An arginine on a loop of the target, a surface-adhesin E family protein from Brevundimonas, meets both a strand and a helix of a 90-residue minibinder. Structures and outcomes here are computed rather than measured, with the effect of each mutation inferred from the predicted interface.

Target sequence: MVTKVRAGALFLAALTATASPAFAQADGLRLQLTGQGRFTYFADLDSVRPHTDGRASLRALQLNDEPMQIGDKRYLGGWSLWAFDCDNRSAQRLEFQSLTDDGQLGPATPTRTEPYPLVAGGDAAELAAVACREAEPRVDARTLAEAIALAADND

Starting binder: MKVRLVIYKLSGGEFLVELYDDEKLVKKTVLDAEELREFIQFLIVAFGDSLEIEAYSDDDDVELYVESGGRKYRIVINPDDDSVSIVEVP

Predicted complex (target, then binder):
């Protein structure tokens, strides 16, 4: 039987769709907090892509420990695209896209750094643990606003 | 407008960084190599054509460059172990 027939689920989906103000509620994010230090990192669980060659990728939200005012803009951080070699234990950041406090995104810009080894306890290693499925995922934030609030709750 | 990152290599794989917006200090913190690499990437994307970076190390090798819309980069810093790198170039 095809799942698309799940009429009951569609009722439940109504709970979700809520053509409401999309940003606050329906962005449907599933973010896992992976590290909190000078930067707070969240893995975007829905972006995780395992590959057959022992590699994986995900998109991460990176938030500054405090917003930075530069010129007339206030930067919260940004979104980054990461690639990992799960077997050889390396990471490479492929793209970055800045995020300002008005919710606007800068252009997604290739950053193509050299791959570098994962360091235990480092931010990339904890993102890799999600991308490489080294443990059960958990959702810590479902909206950008929730993620920002968690980052501000810094310890 | 000119955004300027000044990096001082400390011992133990740490770096003191200062970020300036037209001579006004807007951030001063200590980062490890991974964090510094991330911060530089953020700055390149956000301010590339207006970004200048300078670094100071007793050990050696620093290198640098930058640019942005036309690409380029390099950086390095280095080692003796605590790399940072980055790269691209022509």
């Amino acid at each position: 039987m095809v799942t698309k027939v799940r009429a009951g689920a569609l009722f439940l989906a109504a709970l979700t769709a809520t053509a409401s103000p999309a940003f606050a509620q329906a962005d449907g994010l599933r973010l896992q907090l992976t590290g909190q230090g000078r930067f707070t990192y969240f893995a975007d669980l829905d972006s995780v892509r395992p590959h057959t060659d022992g590699r994986a990728s995900l998109r991460a939200l990176q938030l500054n420990d405090e917003p930075m005012q530069i010129g007339d803009k206030r930067y919260l951080g940004g979104w980054s695209l990461w690639a990992f070699d799960c077997d050889n234990r390396s990471a490479q950041r492929l793209e970055f896209q800045s995020l300002t406090d008005d919710g606007q995104l800068g252009p997604a810009t290739p950053t193509r750094t050299e791959p570098y080894p994962l360091v235990a306890g480092g931010d990339a290693a904890e993102l890799a643990a999600v991308a490489c499925r080294e443990a059960e995922p958990r959702v810590d934030a479902r909206t950008l606003a929730e993620a920002i609030a968690l980052a501000a709750d810094n310890d | 407008m000119k955004v300027r990152l000044v990096i001082y290599k400390l011992s133990g794989g740490e770096f003191l960084v200062e970020l300036y917006d037209d001579e006004k200090l807007v951030k001063k913190t200590v980062l490890d190599a991974e964090e510094l690499r991330e911060f530089i990437q953020f700055l390149i994307v956000a301010f590339g054509d207006s970004l200048e970076i300078e670094a100071y190390s007793d050990d050696d090798d620093v290198e640098l460059y930058v640019e942005s819309g036309g690409r380029k980069y390099r950086i390095v810093i280095n080692p003796d172990d605590d790399s940072v790198s980055i790269v691209e170039v022509p």

That arginine is target Arg38. The binder's first helix also lies across a hydrophobic patch formed by target Phe39, Met68, Ile70, Tyr75 and Phe96, and reaches target Arg93 and Asp123. Each trial mutates the incumbent, the best binder so far.

## Trial 1: Positions 35, 41, 46 and 88

Given Glu35→Lys + Gln41→Met + Ala46→Lys + Glu88→Ser, predicted binding drops. In the incumbent, Glu35 rests against target Arg38 and Phe39, Gln41 against target Arg93 and Thr111, and Ala46 against target Tyr75, while Glu88 grazes target Arg112. The variant cannot be placed reliably, so its contacts are unknown. Lysine may be unwelcome beside an arginine or a hydrophobic patch, but no mutation is isolated.

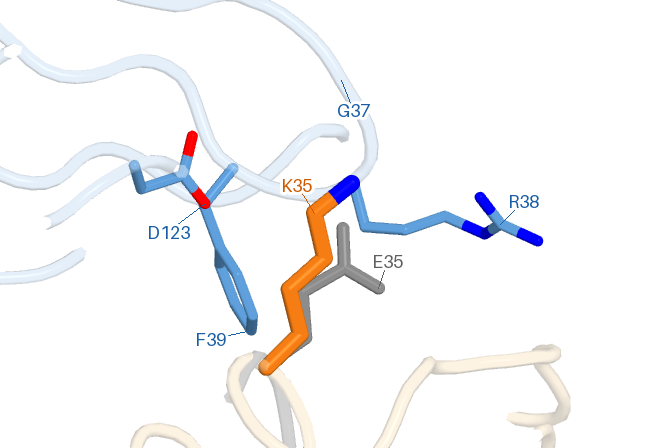
Glu35→Lys is overlaid on the earlier pose, with the old side chain gray, the new one orange, and target Gly37, Arg38, Phe39 and Asp123 blue. Only one of the repeated predictions is pictured each time, with dashes for its possible hydrogen bonds; a bond that most other predictions lack is treated as absent in the text.

## Trial 2: Positions 21 and 41

According to the model, Asp21→Met + Gln41→Glu decreases binding. Binder Asp21 touches target Ile70 and hydrogen-bonds to the backbone of target Gly71, a bond methionine is unlikely to keep. Glu41 could in principle pair with target Arg93, but the variant has no dependable pose in which to check either idea.

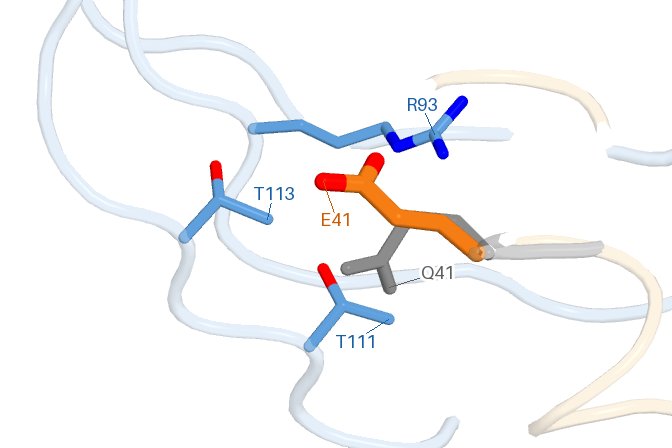
Gln41→Glu is overlaid on the earlier pose beside target Arg93, Thr111 and Thr113.

## Trial 3: Positions 1 and 30

Set against the incumbent, Met1→Trp + Val30→Thr is superior in predicted binding, and both mutations are kept. Binder Met1 only brushes target Ile70 and Gly71, whereas the broad ring of Trp1 settles against that isoleucine. Position 30 retains its backbone hydrogen bond to target Arg38. The added packing may outweigh binder Glu38 losing its hydrogen bond to target Tyr41 and its packing on target Arg93, though neither mutation can be credited alone.

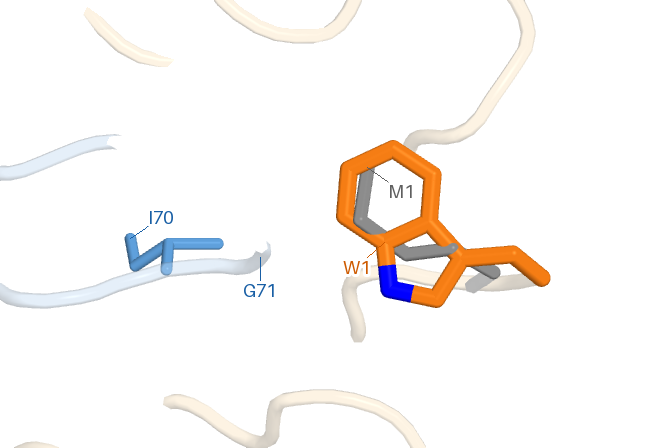
Met1→Trp is shown with target Ile70 and Gly71.

## Trial 4: Positions 35, 38, 42 and 71

For Glu35→Ser + Glu38→Arg + Phe42→Tyr + Arg71→Leu, predicted binding is far lower. In the incumbent, Glu38 forms a salt bridge with target Arg93, and Phe42 nestles among target Met68, Tyr75 and Phe96. Reversing that charge and burying a hydroxyl could both be costly. Serine also shortens the side chain facing target Arg38, while binder Arg71 has only a faint contact with target Pro110 to lose. With no reliable pose for the variant, the cause remains uncertain.

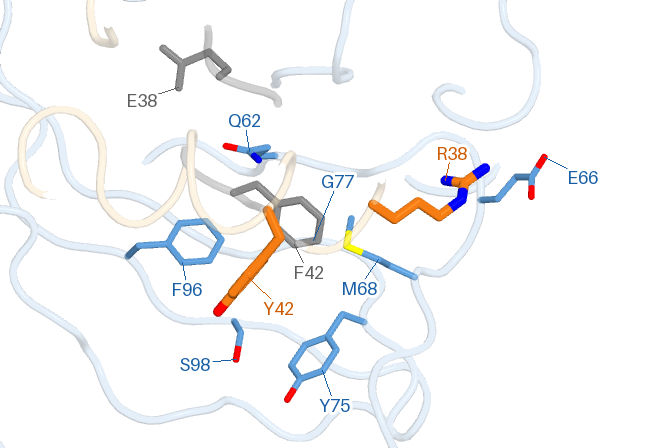
Phe42→Tyr + Glu38→Arg is shown with target Gln62, Met68, Tyr75 and Phe96.

## Trial 5: Position 46

Placed in the incumbent, Ala46→Val seems highly favorable to predicted binding, and it is carried forward. Both side chains lie against target Tyr75 from near the end of the binder helix. The partner is unchanged, so the gain probably comes from valine's extra methyl groups covering the aromatic ring more fully.

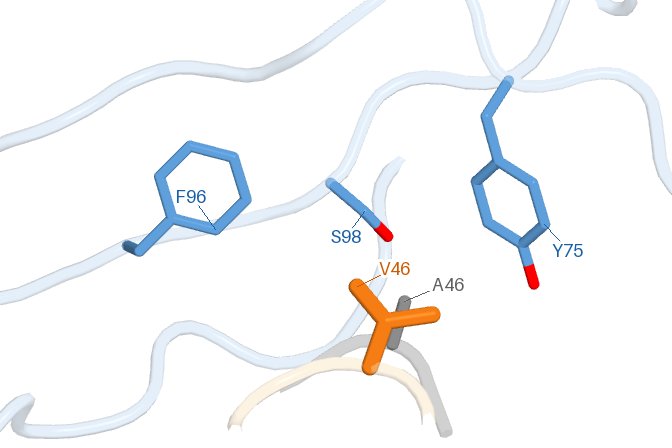
Ala46→Val is shown with target Tyr75, Phe96 and Ser98.

## Trial 6: Position 41

With Gln41→Leu, computed binding rises, and the variant becomes the incumbent. The glutamine hydrogen-bonds to target Arg93 and touches target Thr113. Leucine gives up the bond but fits against target Arg93, Thr111 and Thr113, suggesting that their nonpolar portions welcome a hydrophobic partner. New hydrogen bonds also join binder Glu34 to target Tyr116 and binder Glu38 to target Gln62.

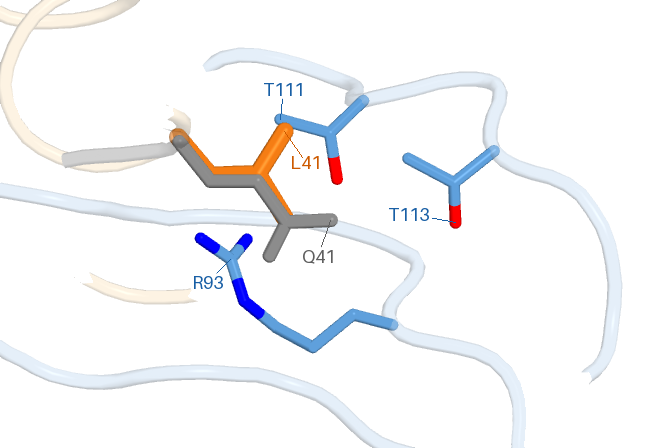
Gln41→Leu is shown with target Arg93, Thr111 and Thr113.

## Trial 7: Position 30

In the model, Thr30→Asp leaves binding essentially unaffected, so threonine stays. This strand position bonds to target Arg38 through its backbone in both designs, and the added negative charge forms no salt bridge.

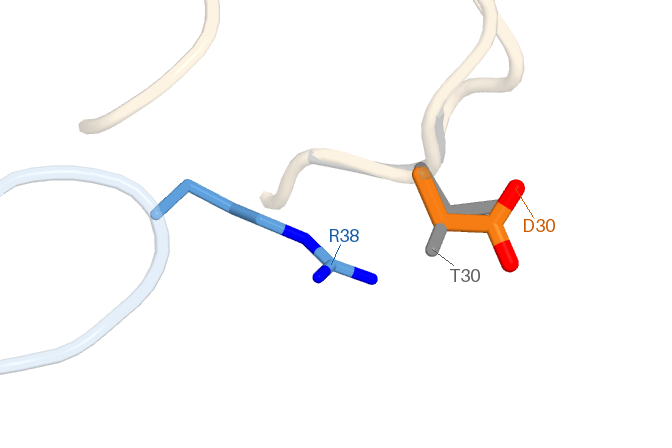
Thr30→Asp is shown beside target Arg38, with the old binder overlaid on the new pose.

## Trial 8: Position 31

The Leu31→Tyr variant is indistinguishable from the incumbent in predicted binding and is not adopted. Both side chains lean on target Arg38, and the ring and hydroxyl find no additional partner.

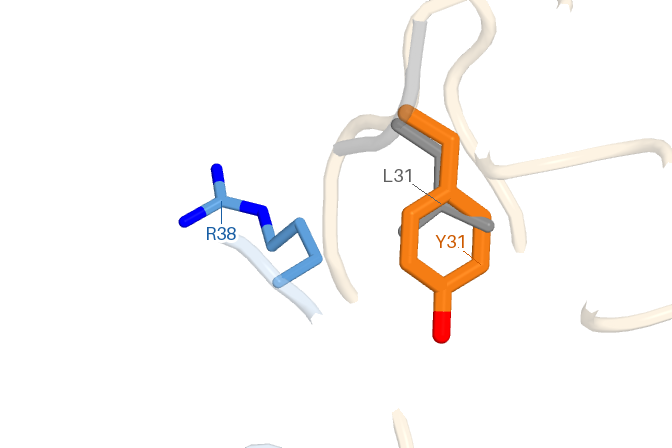
Leu31→Tyr is shown with target Arg38.

## Trial 9: Positions 1, 37, 38 and 47

For Trp1→Met + Arg37→Leu + Glu38→Asn + Phe47→Ala, modelled binding is higher, and all four are retained. Binder Glu38 has a salt bridge to target Arg93, a hydrogen bond to target Gln62 and packing that includes target Phe39 and Trp82. The shorter, neutral Asn38 trades these for hydrogen bonds to target Tyr41 and Arg93.

Binder Leu37 keeps the contact with target Tyr116, and Met1 now lies against target Ile70 and Gly71. Ala47 gives up the phenylalanine's contacts with target Ile70 and Tyr75, while binder Phe42 gains that isoleucine and binder Asp21 loses it. Which exchange drives the gain is unresolved.

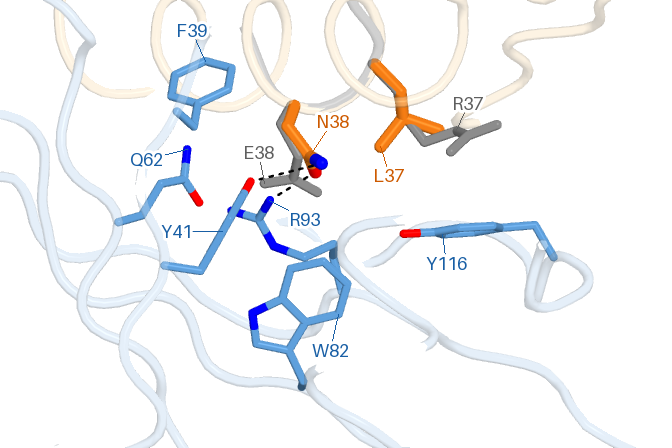
Glu38→Asn + Arg37→Leu is shown with target Tyr41, Gln62, Trp82, Arg93 and Tyr116.

## Trial 10: Position 31

Leu31→Ala appears inconsequential for predicted binding, and leucine remains. Alanine nearly loses touch with target Arg38, while binder Asn38 exchanges its bond to target Tyr41 for contact with target Phe39. Since tyrosine is also tolerated, side-chain size at position 31 seems to matter little.

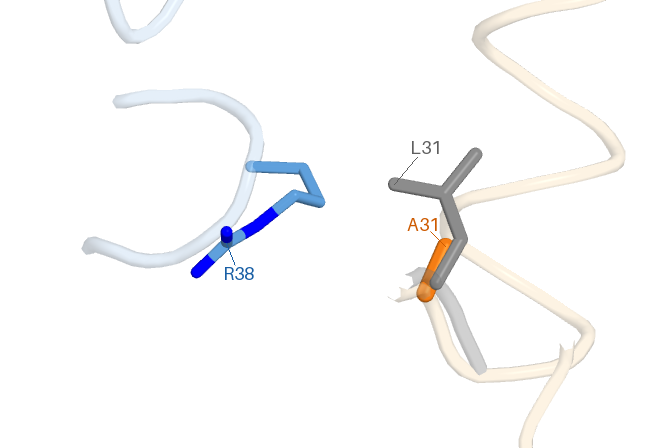
Leu31→Ala is shown with target Arg38.

## Trial 11: Positions 1, 31, 34 and 71

Given Met1→Asp + Leu31→Ala + Glu34→Trp + Arg71→Glu, predicted binding drops sharply. Binder Glu34 hydrogen-bonds to the backbone of target Asp123 and Ala124, whereas Trp34 instead rests on target Tyr116. Asp1 loses hold of target Ile70 and Gly71, Glu71 lacks the arginine's bond to the backbone of target Pro110, and the pose shifts. Ala31 again only skims target Arg38 but is neutral alone, so the other three mutations are the likelier causes.

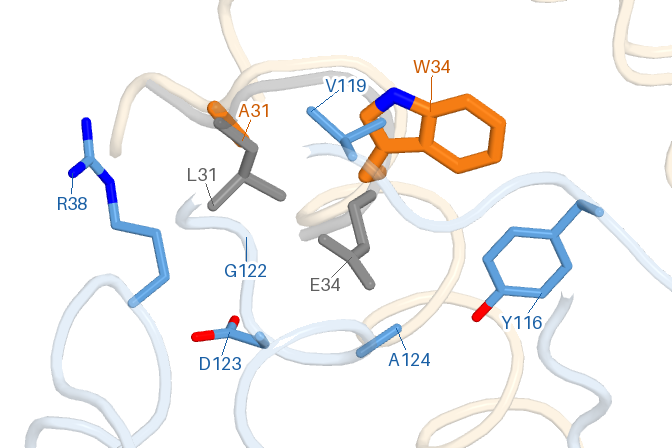
Glu34→Trp + Leu31→Ala is shown with target Arg38, Tyr116, Asp123 and Ala124.

## Trial 12: Position 87

According to the model, Val87→Arg leaves binding about level, and valine stays. Arginine preserves this loop position's contact with target Glu114 and adds a salt bridge to it. The cost of desolvating and ordering the charged side chains may cancel the benefit.

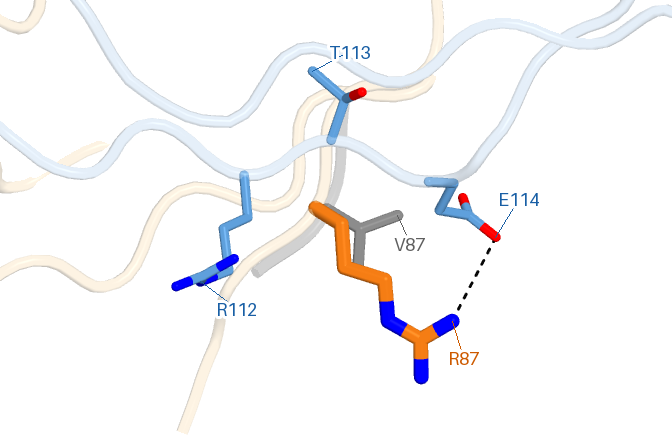
Val87→Arg is shown with target Arg112, Thr113 and Glu114.

## Trial 13: Positions 35 and 38

Compared with the incumbent, Glu35→Trp + Asn38→Trp is inferior in computed binding. Trp35 covers target Gly37, Arg38 and Phe39 and bonds to target Asp123, but lacks the glutamate's hydrogen bond to the backbone of target Arg38. Trp38 presses on target Phe39, Gln62 and Arg93 without the asparagine's bonds to target Tyr41 and Arg93. Added bulk apparently does not repay what the smaller polar residues provide.

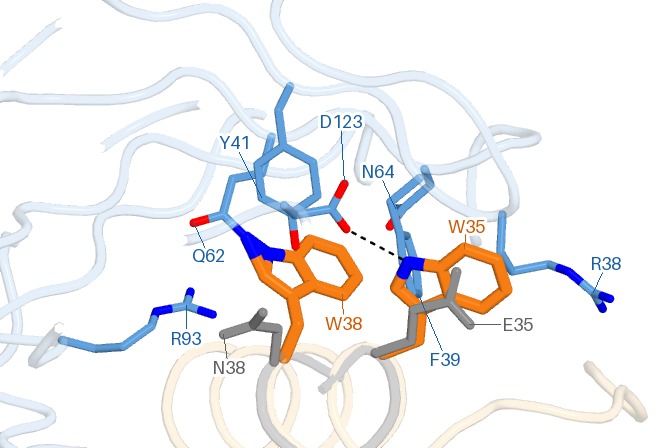
Asn38→Trp + Glu35→Trp is shown with target Arg38, Phe39, Tyr41, Arg93 and Asp123.

## Trial 14: Position 30

For Thr30→Gln, predicted binding is steady, and the incumbent stands. As with aspartate, the backbone bond to target Arg38 persists, which probably explains the tolerance.

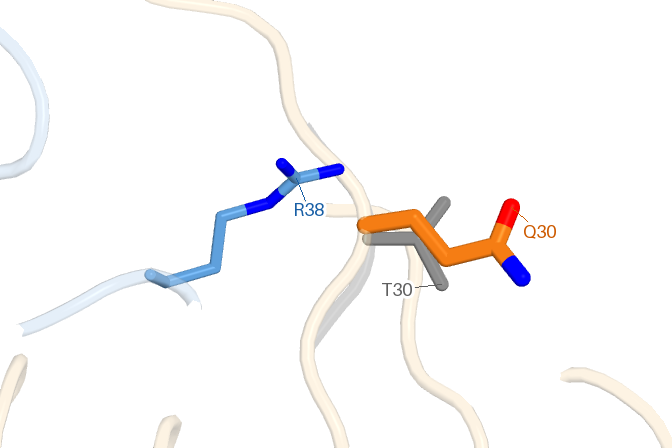
Thr30→Gln is shown with target Arg38.

## Trial 15: Positions 1, 19, 35 and 88

Met1→Trp + Leu19→Phe + Glu35→Lys + Glu88→Pro seems unfavorable to modelled binding. Trp1 keeps the contacts with target Ile70 and Gly71, Phe19 meets target Met68 and Ile70 more closely than leucine, and position 88 still grazes target Arg112. Lys35 turns a like-charge encounter with target Asp123 into a salt bridge but forfeits the bond to the backbone of target Arg38. Binder Lys27 also loses its salt bridge to target Glu66, and binder Phe42 its contact with target Met68. Together these losses may outweigh the gains.

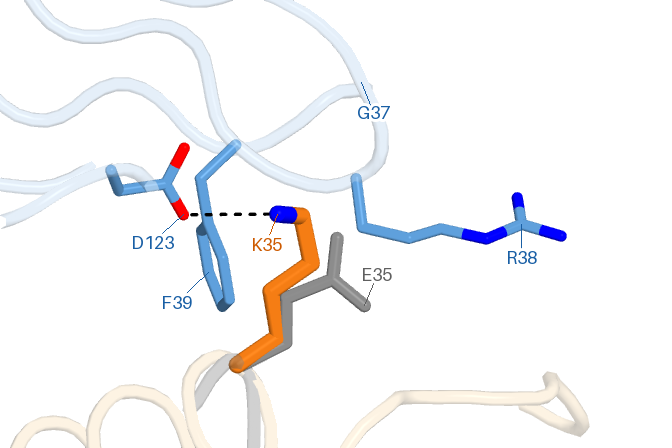
Glu35→Lys is shown with target Gly37, Arg38, Phe39 and Asp123.

## Trial 16: Positions 19 and 46

With Leu19→Gln + Val46→Ala, predicted binding falls steeply. Position 19 remains marginal beside target Met68, and Ala46 still touches target Tyr75, but the pose shifts. The binder loses hydrogen bonds to the backbone of target Gly71 and Arg38, along with the contact between its Lys27 and target Met68. Trial 5 points to the missing valine as the likely cause, although Gln19 may contribute.

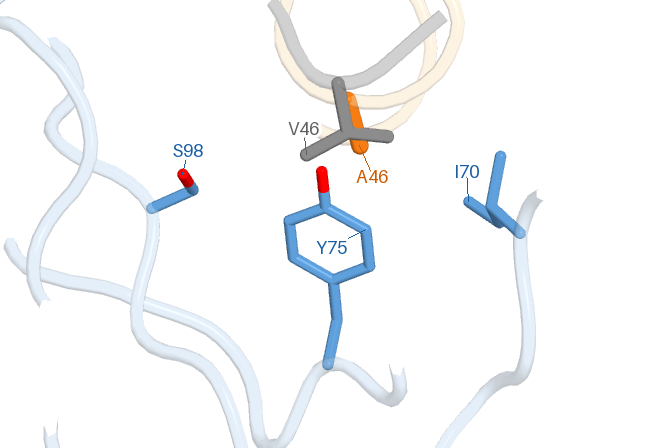
Val46→Ala is shown with target Ile70, Tyr75 and Ser98.

## What the target favors

The best design is the trial 9 variant, predicted to bind far better than the start, with a confidently modelled interface. It carries Val30→Thr + Arg37→Leu + Glu38→Asn + Gln41→Leu + Ala46→Val + Phe47→Ala.

Final binder: MKVRLVIYKLSGGEFLVELYDDEKLVKKTTLDAEELLNFILFLIVVAGDSLEIEAYSDDDDVELYVESGGRKYRIVINPDDDSVSIVEVP

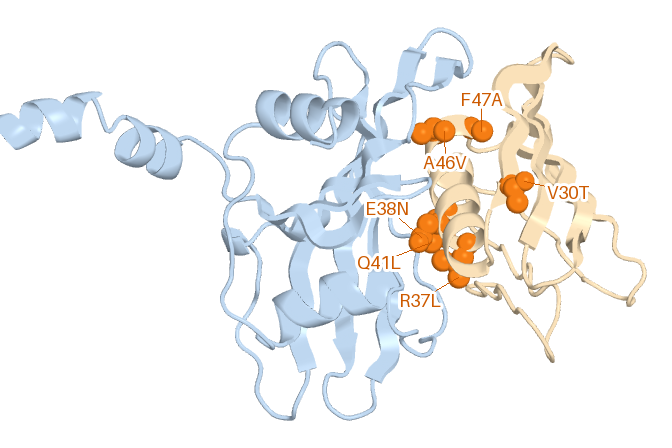
The final complex shows the target in pale blue and the binder in pale orange, with side chains that differ from the start as orange spheres.

The predictions favor a helix with a hydrophobic face. The clearest evidence supports valine at binder position 46 against target Tyr75, and leucine at 41 against target Arg93 and Thr113. Binder Phe39, Phe42 and Val45 complete that face over target Phe39, Met68 and Phe96. Beside it, the favored design uses hydrogen-bonding side chains: Asn38 for target Tyr41 and Arg93, and Asp21, Glu34, Glu35 and Arg71 for the target backbone, although these are tested only in combinations.

Binder positions 30 and 31 tolerate varied side chains along target Arg38, and a salt bridge from position 87 adds no evident benefit. The predictions argue against shrinking position 46 and, less certainly, against tryptophan at 34, 35 or 38 and positive charge at 35 or 38.